# Mutations in an antibody Fv designed against an ArsR family transcriptional regulator

Target, an ArsR family transcriptional regulator: MNDYKNQILEILKNSEQPMDVEKIREAAGIGNWNTALKHLLELKLQGIIEGQKTTKSWVFWIKKEASER

Starting Fv, numbered sequentially along each chain: VH: EVQLVESGGALVQPGRSLRLSCAASGFTFSDSTMHWVRQAPGKGLEWVSGISSEGRVTGYADSVKGRFTISRDNAKNSLYLQVNSLRAEDTALYYCVKDKKGFDEVTDLLVVLYYWGQGTLVTVSS VL: DIVMTQFPLSLPVTPGEPASISCRSSQSVTFNPLMSFVDWYLQKPGQSPQLLIYLASNRASGVPDRFSGSGSGTDFTLKISRVEAEDVGVYYCMQDLDPQTFGQGTRLEIK

The two are predicted to dock like this:
């Protein structure tokens, strides 16, 4: 897993709510928006994170709340 | 309607500096990714630099790294490019470019170079 | 950086005839069949570039349906089914995955 994917996971683990691509890439320091989206979609396809299209953007999160509480 | 108006281009000697500006209107500037793209006279297009909506992330083409600095002032709806240590090969028309983000019913819209200004000309000549 | 190579670089066309422009990337720019990160632009004489096609095959708003895009992986094509005089200009492909890079341009002229 590359540095960007590790940084994305750290950001999502610490987030109280789903985050859109722009906020994730700013927090992770990823310069290209489509590169950030590609990494996020790869993590989603691997089942590591959840993601959903909305009318405004893609939003992503980690599905861990139910297993811990 | 989106409007992007560039300014600050000039005729300068090598080694000098300029500050290019882009005045934006017709959209929420603070929600947009912004870019500079240049075109040397009679030549093709070259992406130069990009900046995220809050300005926390920037990118540069290898040809300008260390010499050019992109910035934005979201309160003034303005994008900037500080161009230092100018060389003859930096001679070009510099375009301010806005993304278009949003999802439609059929496809995701992932276009980062959607709206283009008219350009401002930088000529570097000894 | 991903290199985008266009061919041909010059394309004289008789009005009413079809035209085809190819673009090859130095590495894959396709995530899935619906998400190839290639856009096509037209720069008409004396004008700023305008978007024609995004994500390899989607026409931008207001672009006539005689323009179509196709391709995946590393090979992409822009087609004009019936060239009109207003289509004169330089066509650029661009990838938008790494630092954005453009092809060299294809100059379309009426002969």

All structures and outcomes here were computed by structure prediction, and no binding was measured.

## Design 1

Heavy-chain Glu54→Arg, Lys101→His and Asp108→Tyr together made predicted binding stronger than in the starting design. In CDR-H2, Glu54 had placed its negative charge close to that of target Glu26. Arginine replaced this pairing with a salt bridge and kept the backbone hydrogen bond to the same residue.

In CDR-H3, Lys101 had only grazed target Glu22, whereas the histidine ring packed against target Trp33. Tyr108 gave up the aspartate's contact with target Lys53 and found no steady partner, and heavy-chain Leu110 lost its packing on Trp33. Relief of charge repulsion is a plausible source of the gain, but no mutation was tested alone. All three were carried forward, and this design became the reference.

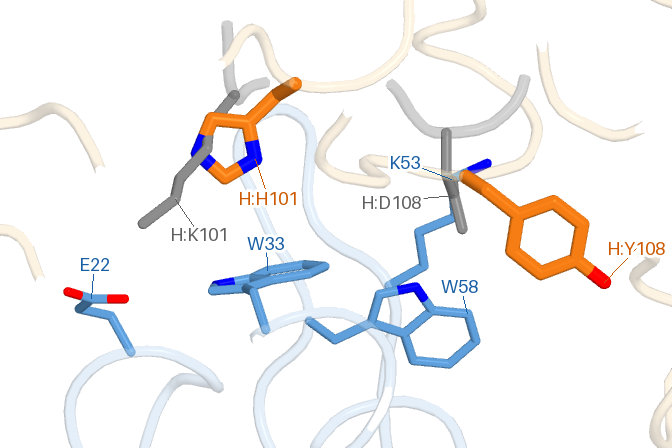
Heavy-chain Asp108→Tyr and Lys101→His, with old side chains in gray, new ones in orange and target Glu22, Trp33, Lys53 and Trp58 in blue. Throughout, dashed lines are the polar contacts of just the one model drawn; the text counts only contacts that most of the models share.

## Design 2

With heavy-chain Thr107→Ile, the modelled interface deteriorated. This CDR-H3 threonine had no steady target contact, and isoleucine merely brushed target Lys53. The contacts did not explain the loss, although the hydroxyl may have helped to shape the loop. Threonine was retained.

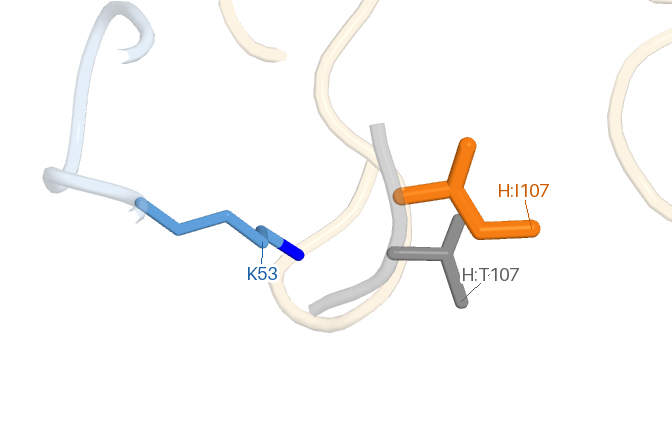
Heavy-chain Thr107→Ile beside target Lys53.

## Design 3

Combining heavy-chain Arg54→Asn, Glu105→Leu and Leu109→Gly gave weaker predicted binding. Asn54 still hydrogen-bonded to target Glu26 but, being neutral, could not form the salt bridge. In CDR-H3, position 105 exchanged a marginal contact with target Lys53 for equally faint ones with Thr54 and Thr55. Leu109 had packed against target Ser57, while glycine only skimmed target Trp33.

Heavy-chain Tyr108 gained packing on target Lys53, but heavy-chain Arg56 and Val57 lost theirs on target Glu26 and Gly31, respectively. The missing salt bridge and a more flexible CDR-H3 could both have contributed. The reference was unchanged.

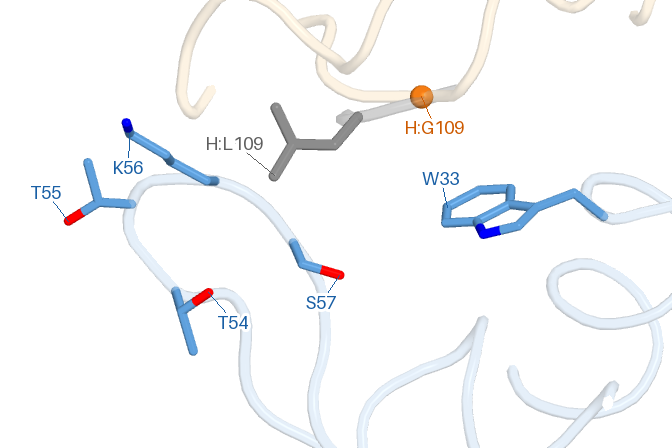
Heavy-chain Leu109→Gly with target Trp33, Thr54, Thr55, Lys56 and Ser57.

## Design 4

Light-chain Asp96→Ser weakened predicted binding. This CDR-L3 aspartate made side-chain and backbone hydrogen bonds to target Asn34. Serine preserved them and added a backbone bond to target Asn32, while light-chain Phe37 gained packing on target Lys38. Additional contacts therefore did not ensure a better design. A charged carboxylate may have been a better partner for the asparagine amide than a neutral hydroxyl, and aspartate stayed.

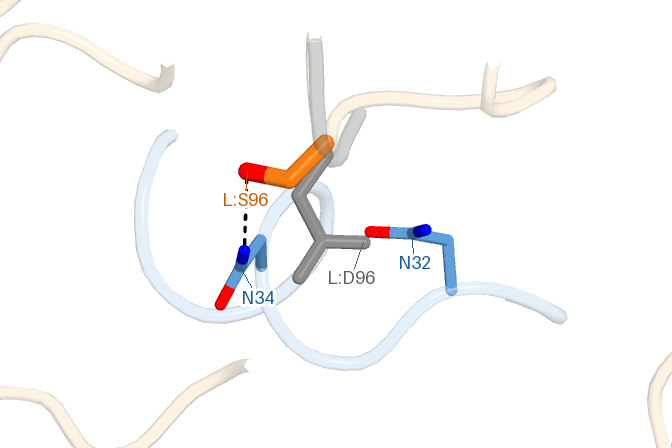
Light-chain Asp96→Ser with target Asn32 and Asn34.

## Design 5

The modelled interface deteriorated on introducing heavy-chain Val57→Ser. From CDR-H2, valine had packed against target Glu26 and the loop residues Gly29 and Gly31. Glycines leave the backbone exposed, offering a surface on which a compact nonpolar group can rest. The smaller, polar serine probably covered it less well, but the variant could not be placed reliably enough to tell. Valine was kept.

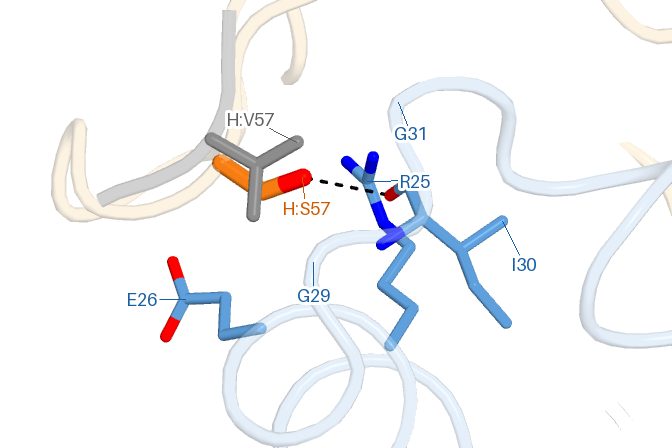
Heavy-chain Val57→Ser with target Arg25, Glu26, Gly29, Ile30 and Gly31.

## Design 6

Heavy-chain Val57→Tyr made predicted binding much weaker. The binding geometry was again uncertain, but a large aromatic ring may not have fitted where valine lay close against the target's glycine-containing loop. Together with the serine result, this suggested a need for both modest size and nonpolar character. The reference stood.

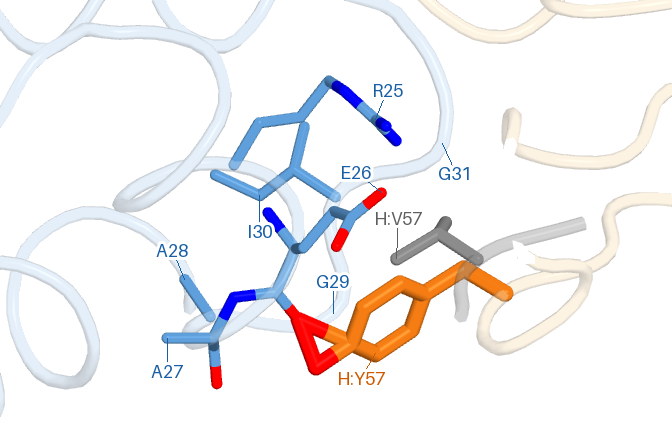
Heavy-chain Val57→Tyr with the target segment from Arg25 to Gly31.

## Design 7

For light-chain Asp98→Tyr, the modelled interface deteriorated sharply. The CDR-L3 aspartate had packed against target Asn32 and shared a backbone hydrogen bond with target Thr35, near the start of a helix. Small acidic groups often suit helix N-termini, so tyrosine may have removed a useful charge or crowded the approach. With no dependable model of this complex, either reason remained an inference. The mutation was dropped.

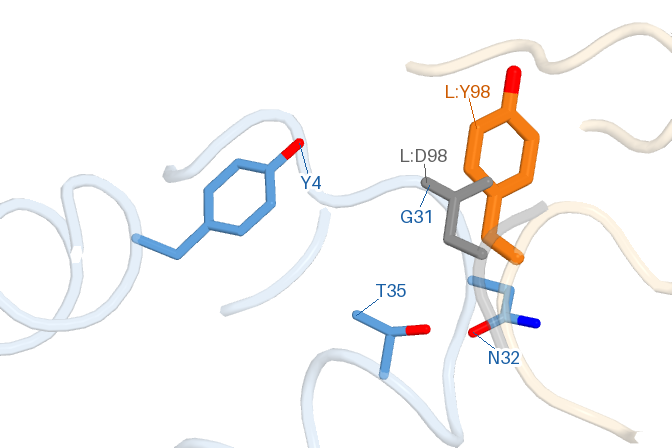
Light-chain Asp98→Tyr with target Tyr4, Gly31, Asn32 and Thr35.

## Design 8

Predicted binding was weaker with light-chain Asp96→Thr. Like serine, threonine maintained the hydrogen bonds to target Asn34 and added a backbone bond to target Asn32. The similar behaviour of these neutral residues supported the idea that a hydroxyl could not fully replace the carboxylate. Aspartate remained.

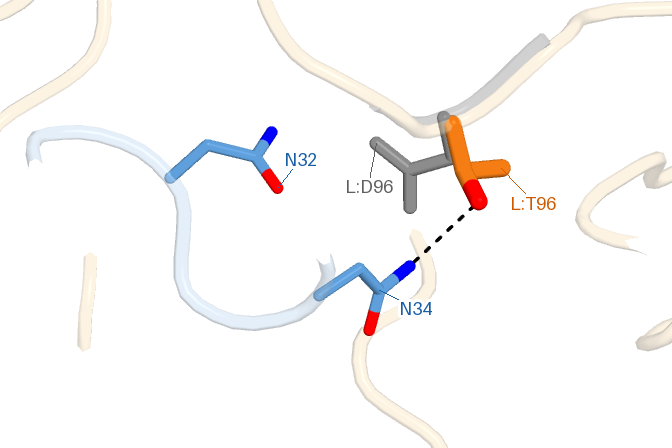
Light-chain Asp96→Thr with target Asn32 and Asn34.

## Design 9

Light-chain Asp96→Glu led to far weaker predicted binding. Glutamate preserved the charge, yet the Fv no longer had a well-defined position on the target. Aspartate had engaged target Asn34 through both backbone and side chain, and an extra methylene group may have disturbed this close arrangement. Length thus appeared to matter as well as charge. The reference was kept.

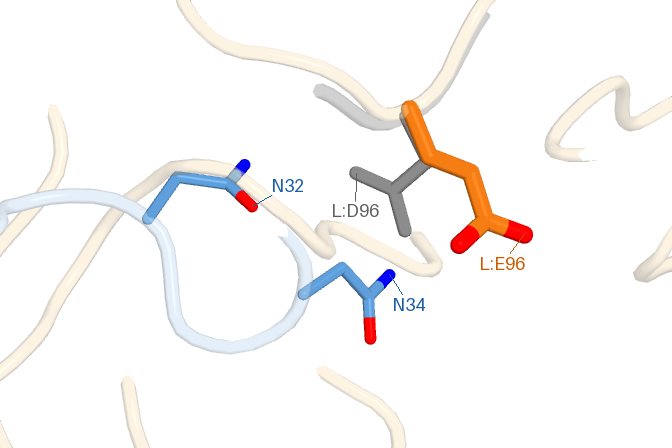
Light-chain Asp96→Glu, overlaid on the reference pose, with target Asn32 and Asn34.

## Design 10

With light-chain Pro33→Glu, the modelled interface improved. Neither residue at this CDR-L1 position touched the target steadily, and nearby light-chain Met35 lost its packing on target Leu41, so the contacts did not account for the gain. Removing proline's backbone constraint may have let the loop settle differently, or the new charge may have acted at a distance. This design became the reference.

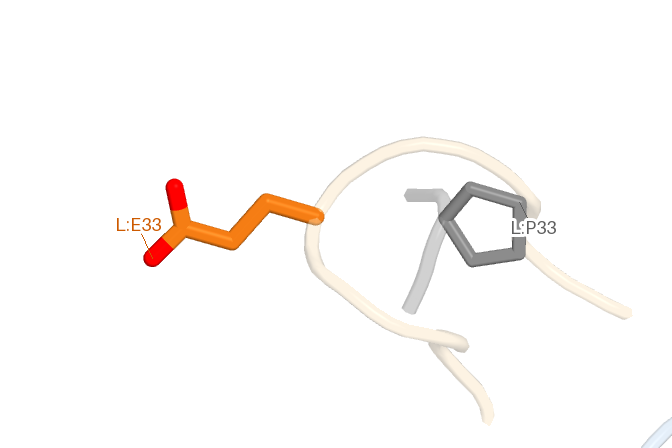
Light-chain Pro33→Glu, with the earlier binder overlaid on the new pose and no target residue near enough to draw.

## Design 11

Light-chain Asp96→Phe caused the modelled interface to deteriorate greatly. No trustworthy binding geometry emerged. Phenylalanine is bulky and cannot reproduce the side-chain hydrogen bond to target Asn34, which fitted the inference that this position needed a short polar group, preferably acidic. Aspartate was retained.

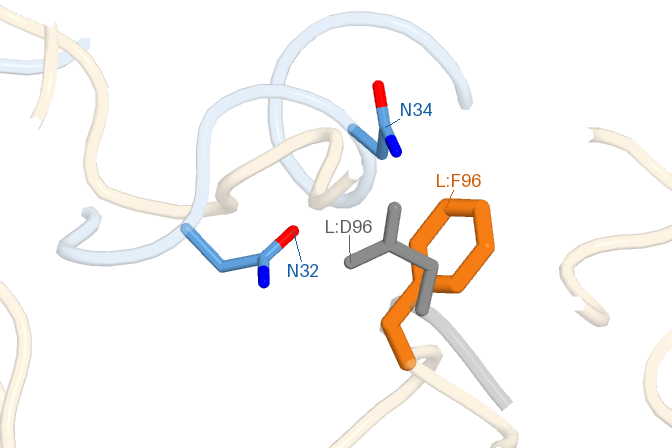
Light-chain Asp96→Phe, superposed on the reference pose, with target Asn32 and Asn34.

## Design 12

Light-chain Phe31→Tyr, Phe37→Ala and Leu97→Glu together gave much weaker predicted binding. In CDR-L1, Phe31 had lain against Leu41, Glu42 and Leu45 of a target helix. Phe37 and the CDR-L3 residue Leu97 had both packed on target Asn34, earlier in that helix.

The mutations added a hydroxyl near a largely nonpolar patch, removed an aromatic ring and put a charge in place of a leucine. Any of these could have disrupted packing, but the complex was too uncertain to show how. None was carried forward.

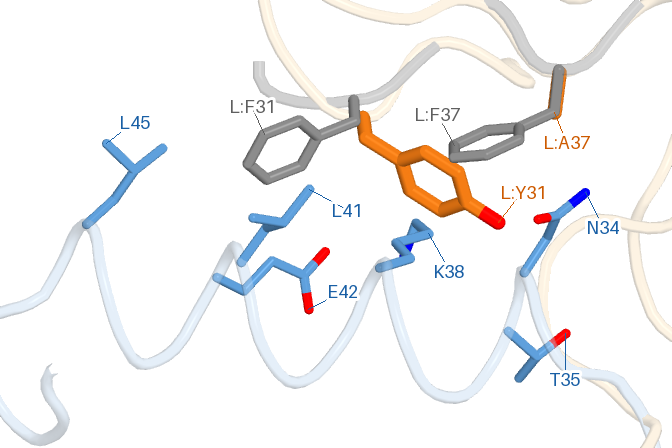
Light-chain Phe31→Tyr and Phe37→Ala, overlaid on the reference pose, with target Asn34, Lys38, Leu41, Glu42 and Leu45.

## Design 13

The combination of heavy-chain Arg56→Lys and Val111→Asn with light-chain Leu97→Lys made predicted binding far weaker. Arg56 had packed on target Glu26. Val111, in CDR-H3, had packed on target Trp33 and shared a backbone hydrogen bond with target Asn34, which Leu97 also contacted.

Lysine preserved the charge at position 56, while the other mutations put polar groups in place of nonpolar packing side chains. That may have been costly, although the variant's placement was unresolved and the effects could not be separated. The reference stayed as it was.

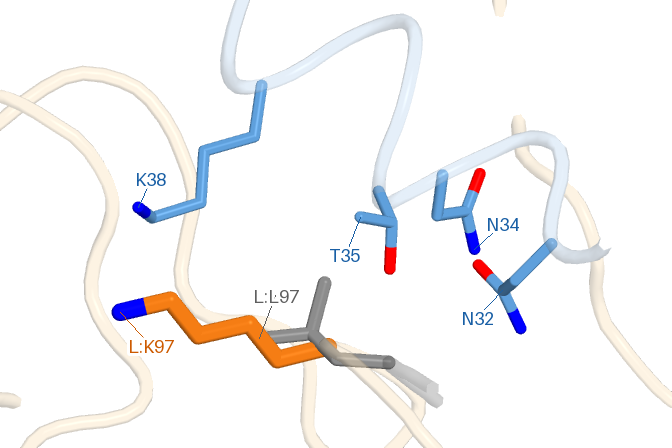
Light-chain Leu97→Lys, overlaid on the reference pose, with target Asn32, Asn34, Thr35 and Lys38.

## Design 14

Heavy-chain Leu109→Thr, joined by light-chain Phe31→His and Phe37→Gln, produced a steep deterioration in the modelled interface. In the current reference, Leu109 packed against target Leu37 and Trp58 and made a backbone hydrogen bond with target Trp33. The two phenylalanines covered the helix bearing target Asn34 and Leu41.

Each replacement was more polar than the original, so reduced hydrophobic burial was a reasonable explanation for the group as a whole. The new contacts could not be established, and all three mutations were discarded.

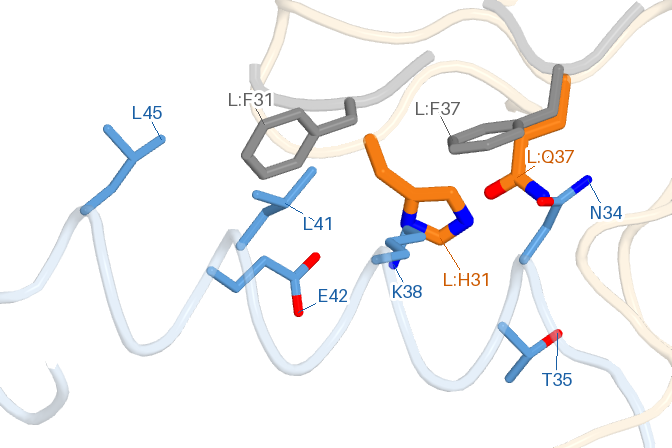
Light-chain Phe31→His and Phe37→Gln, superposed on the reference pose, with target Asn34, Lys38, Leu41, Glu42 and Leu45.

## Design 15

Heavy-chain Leu110→Ile strengthened predicted binding. This CDR-H3 leucine had made only glancing contacts with target Trp33, Asn34 and Leu37, whereas isoleucine packed against Leu37. The two side chains are isomers, so the gain probably came from shape: branching nearer the backbone may have presented the nonpolar surface more snugly to the target helix. This design became the reference.

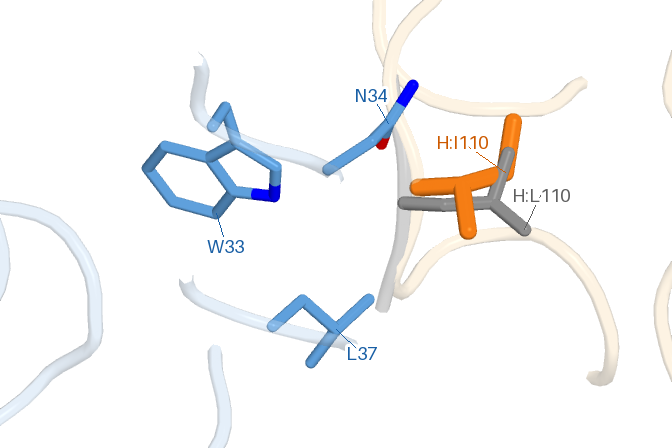
Heavy-chain Leu110→Ile with target Trp33, Asn34 and Leu37.

## Design 16

Predicted binding was much weaker with heavy-chain Thr107→Ala and Leu109→Asn plus light-chain Asp96→Phe. Thr107 had no steady target contact, but Asn109 introduced an amide where leucine had packed against target Leu37 and Trp58. Phe96 removed the carboxylate that bonded to target Asn34. The variant could not be positioned with confidence. Asp96→Phe had already been very unfavorable alone, so this result said little about the other mutations. The reference was unchanged.

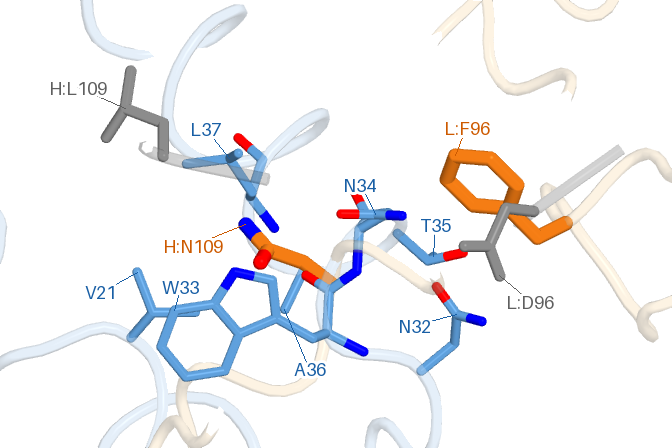
Heavy-chain Leu109→Asn and light-chain Asp96→Phe, overlaid on the reference pose, with target Val21 and Asn32 through Leu37.

## Design 17

With heavy-chain Thr107→Ala alone, the modelled interface deteriorated severely. Threonine had no steady partner on the target and alanine only grazed target Lys53 and Trp58, yet other contacts shifted. Heavy-chain Glu105 lost its salt bridge to target Lys53, heavy-chain Leu109 left target Leu37 and gained contacts with Lys56 and Ser57, and heavy-chain Val57 lost its packing on target Ile30.

Since isoleucine had also been unfavorable, threonine may have supported the CDR-H3 conformation through its hydroxyl, which both replacements lacked. Threonine was kept.

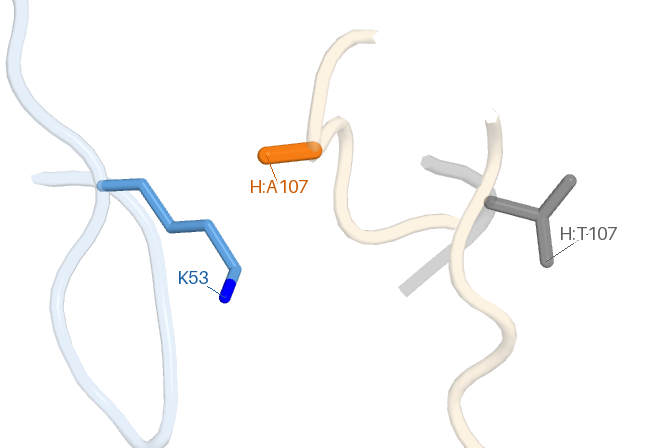
Heavy-chain Thr107→Ala beside target Lys53, with the earlier binder overlaid on the new pose.

## The final design

Design 15 was the best overall, carrying heavy-chain Glu54→Arg, Lys101→His, Asp108→Tyr and Leu110→Ile together with light-chain Pro33→Glu. Its predicted binding was much stronger than that of the starting design, although the interface was modelled with only moderate confidence.

Final sequence: VH: EVQLVESGGALVQPGRSLRLSCAASGFTFSDSTMHWVRQAPGKGLEWVSGISSRGRVTGYADSVKGRFTISRDNAKNSLYLQVNSLRAEDTALYYCVKDKHGFDEVTYLIVVLYYWGQGTLVTVSS VL: DIVMTQFPLSLPVTPGEPASISCRSSQSVTFNELMSFVDWYLQKPGQSPQLLIYLASNRASGVPDRFSGSGSGTDFTLKISRVEAEDVGVYYCMQDLDPQTFGQGTRLEIK

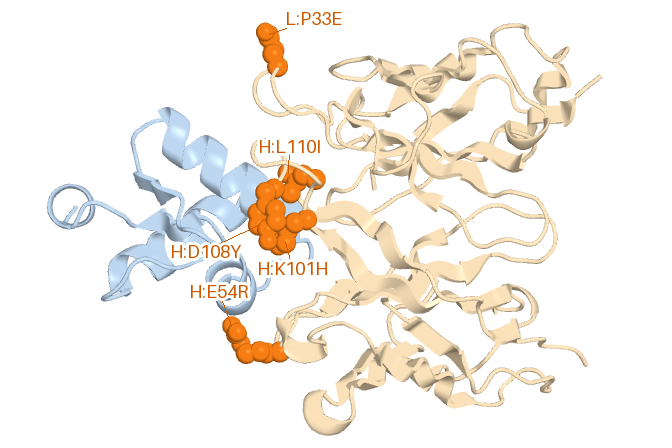
The whole final complex, with the target in pale blue, the binder in pale orange and side chains that differ from the start as orange spheres.

## What the predictions favored

At the target helix bearing Glu22, Arg25 and Glu26, the predictions favored polar partners. Heavy-chain Thr33, Ser52 and Ser53 supplied hydrogen bonds, and Arg54 paired with Glu26, though its benefit was never isolated. The adjoining target loop suited a compact nonpolar residue, heavy-chain Val57.

Target Trp33, Leu37 and Trp58 were covered by rings and branched nonpolar side chains from heavy-chain His101, Leu109, Ile110 and Val111, while heavy-chain Glu105 paired with target Lys53. Around target Asn32, Asn34 and Thr35, the models preferred the short acidic light-chain Asp96 and Asp98. Light-chain Phe31, Phe37 and Leu97 packed along the same helix, with support for their importance coming only from combined mutations.

Away from direct contact, heavy-chain Thr107 and light-chain Glu33 were preferred, possibly through loop shape. The predictions argued against lengthening or neutralizing light-chain Asp96, placing bulky rings at heavy-chain 57 or light-chain 96 and 98, making several nonpolar packing residues polar at once, and treating a loop residue as dispensable because it did not touch the target.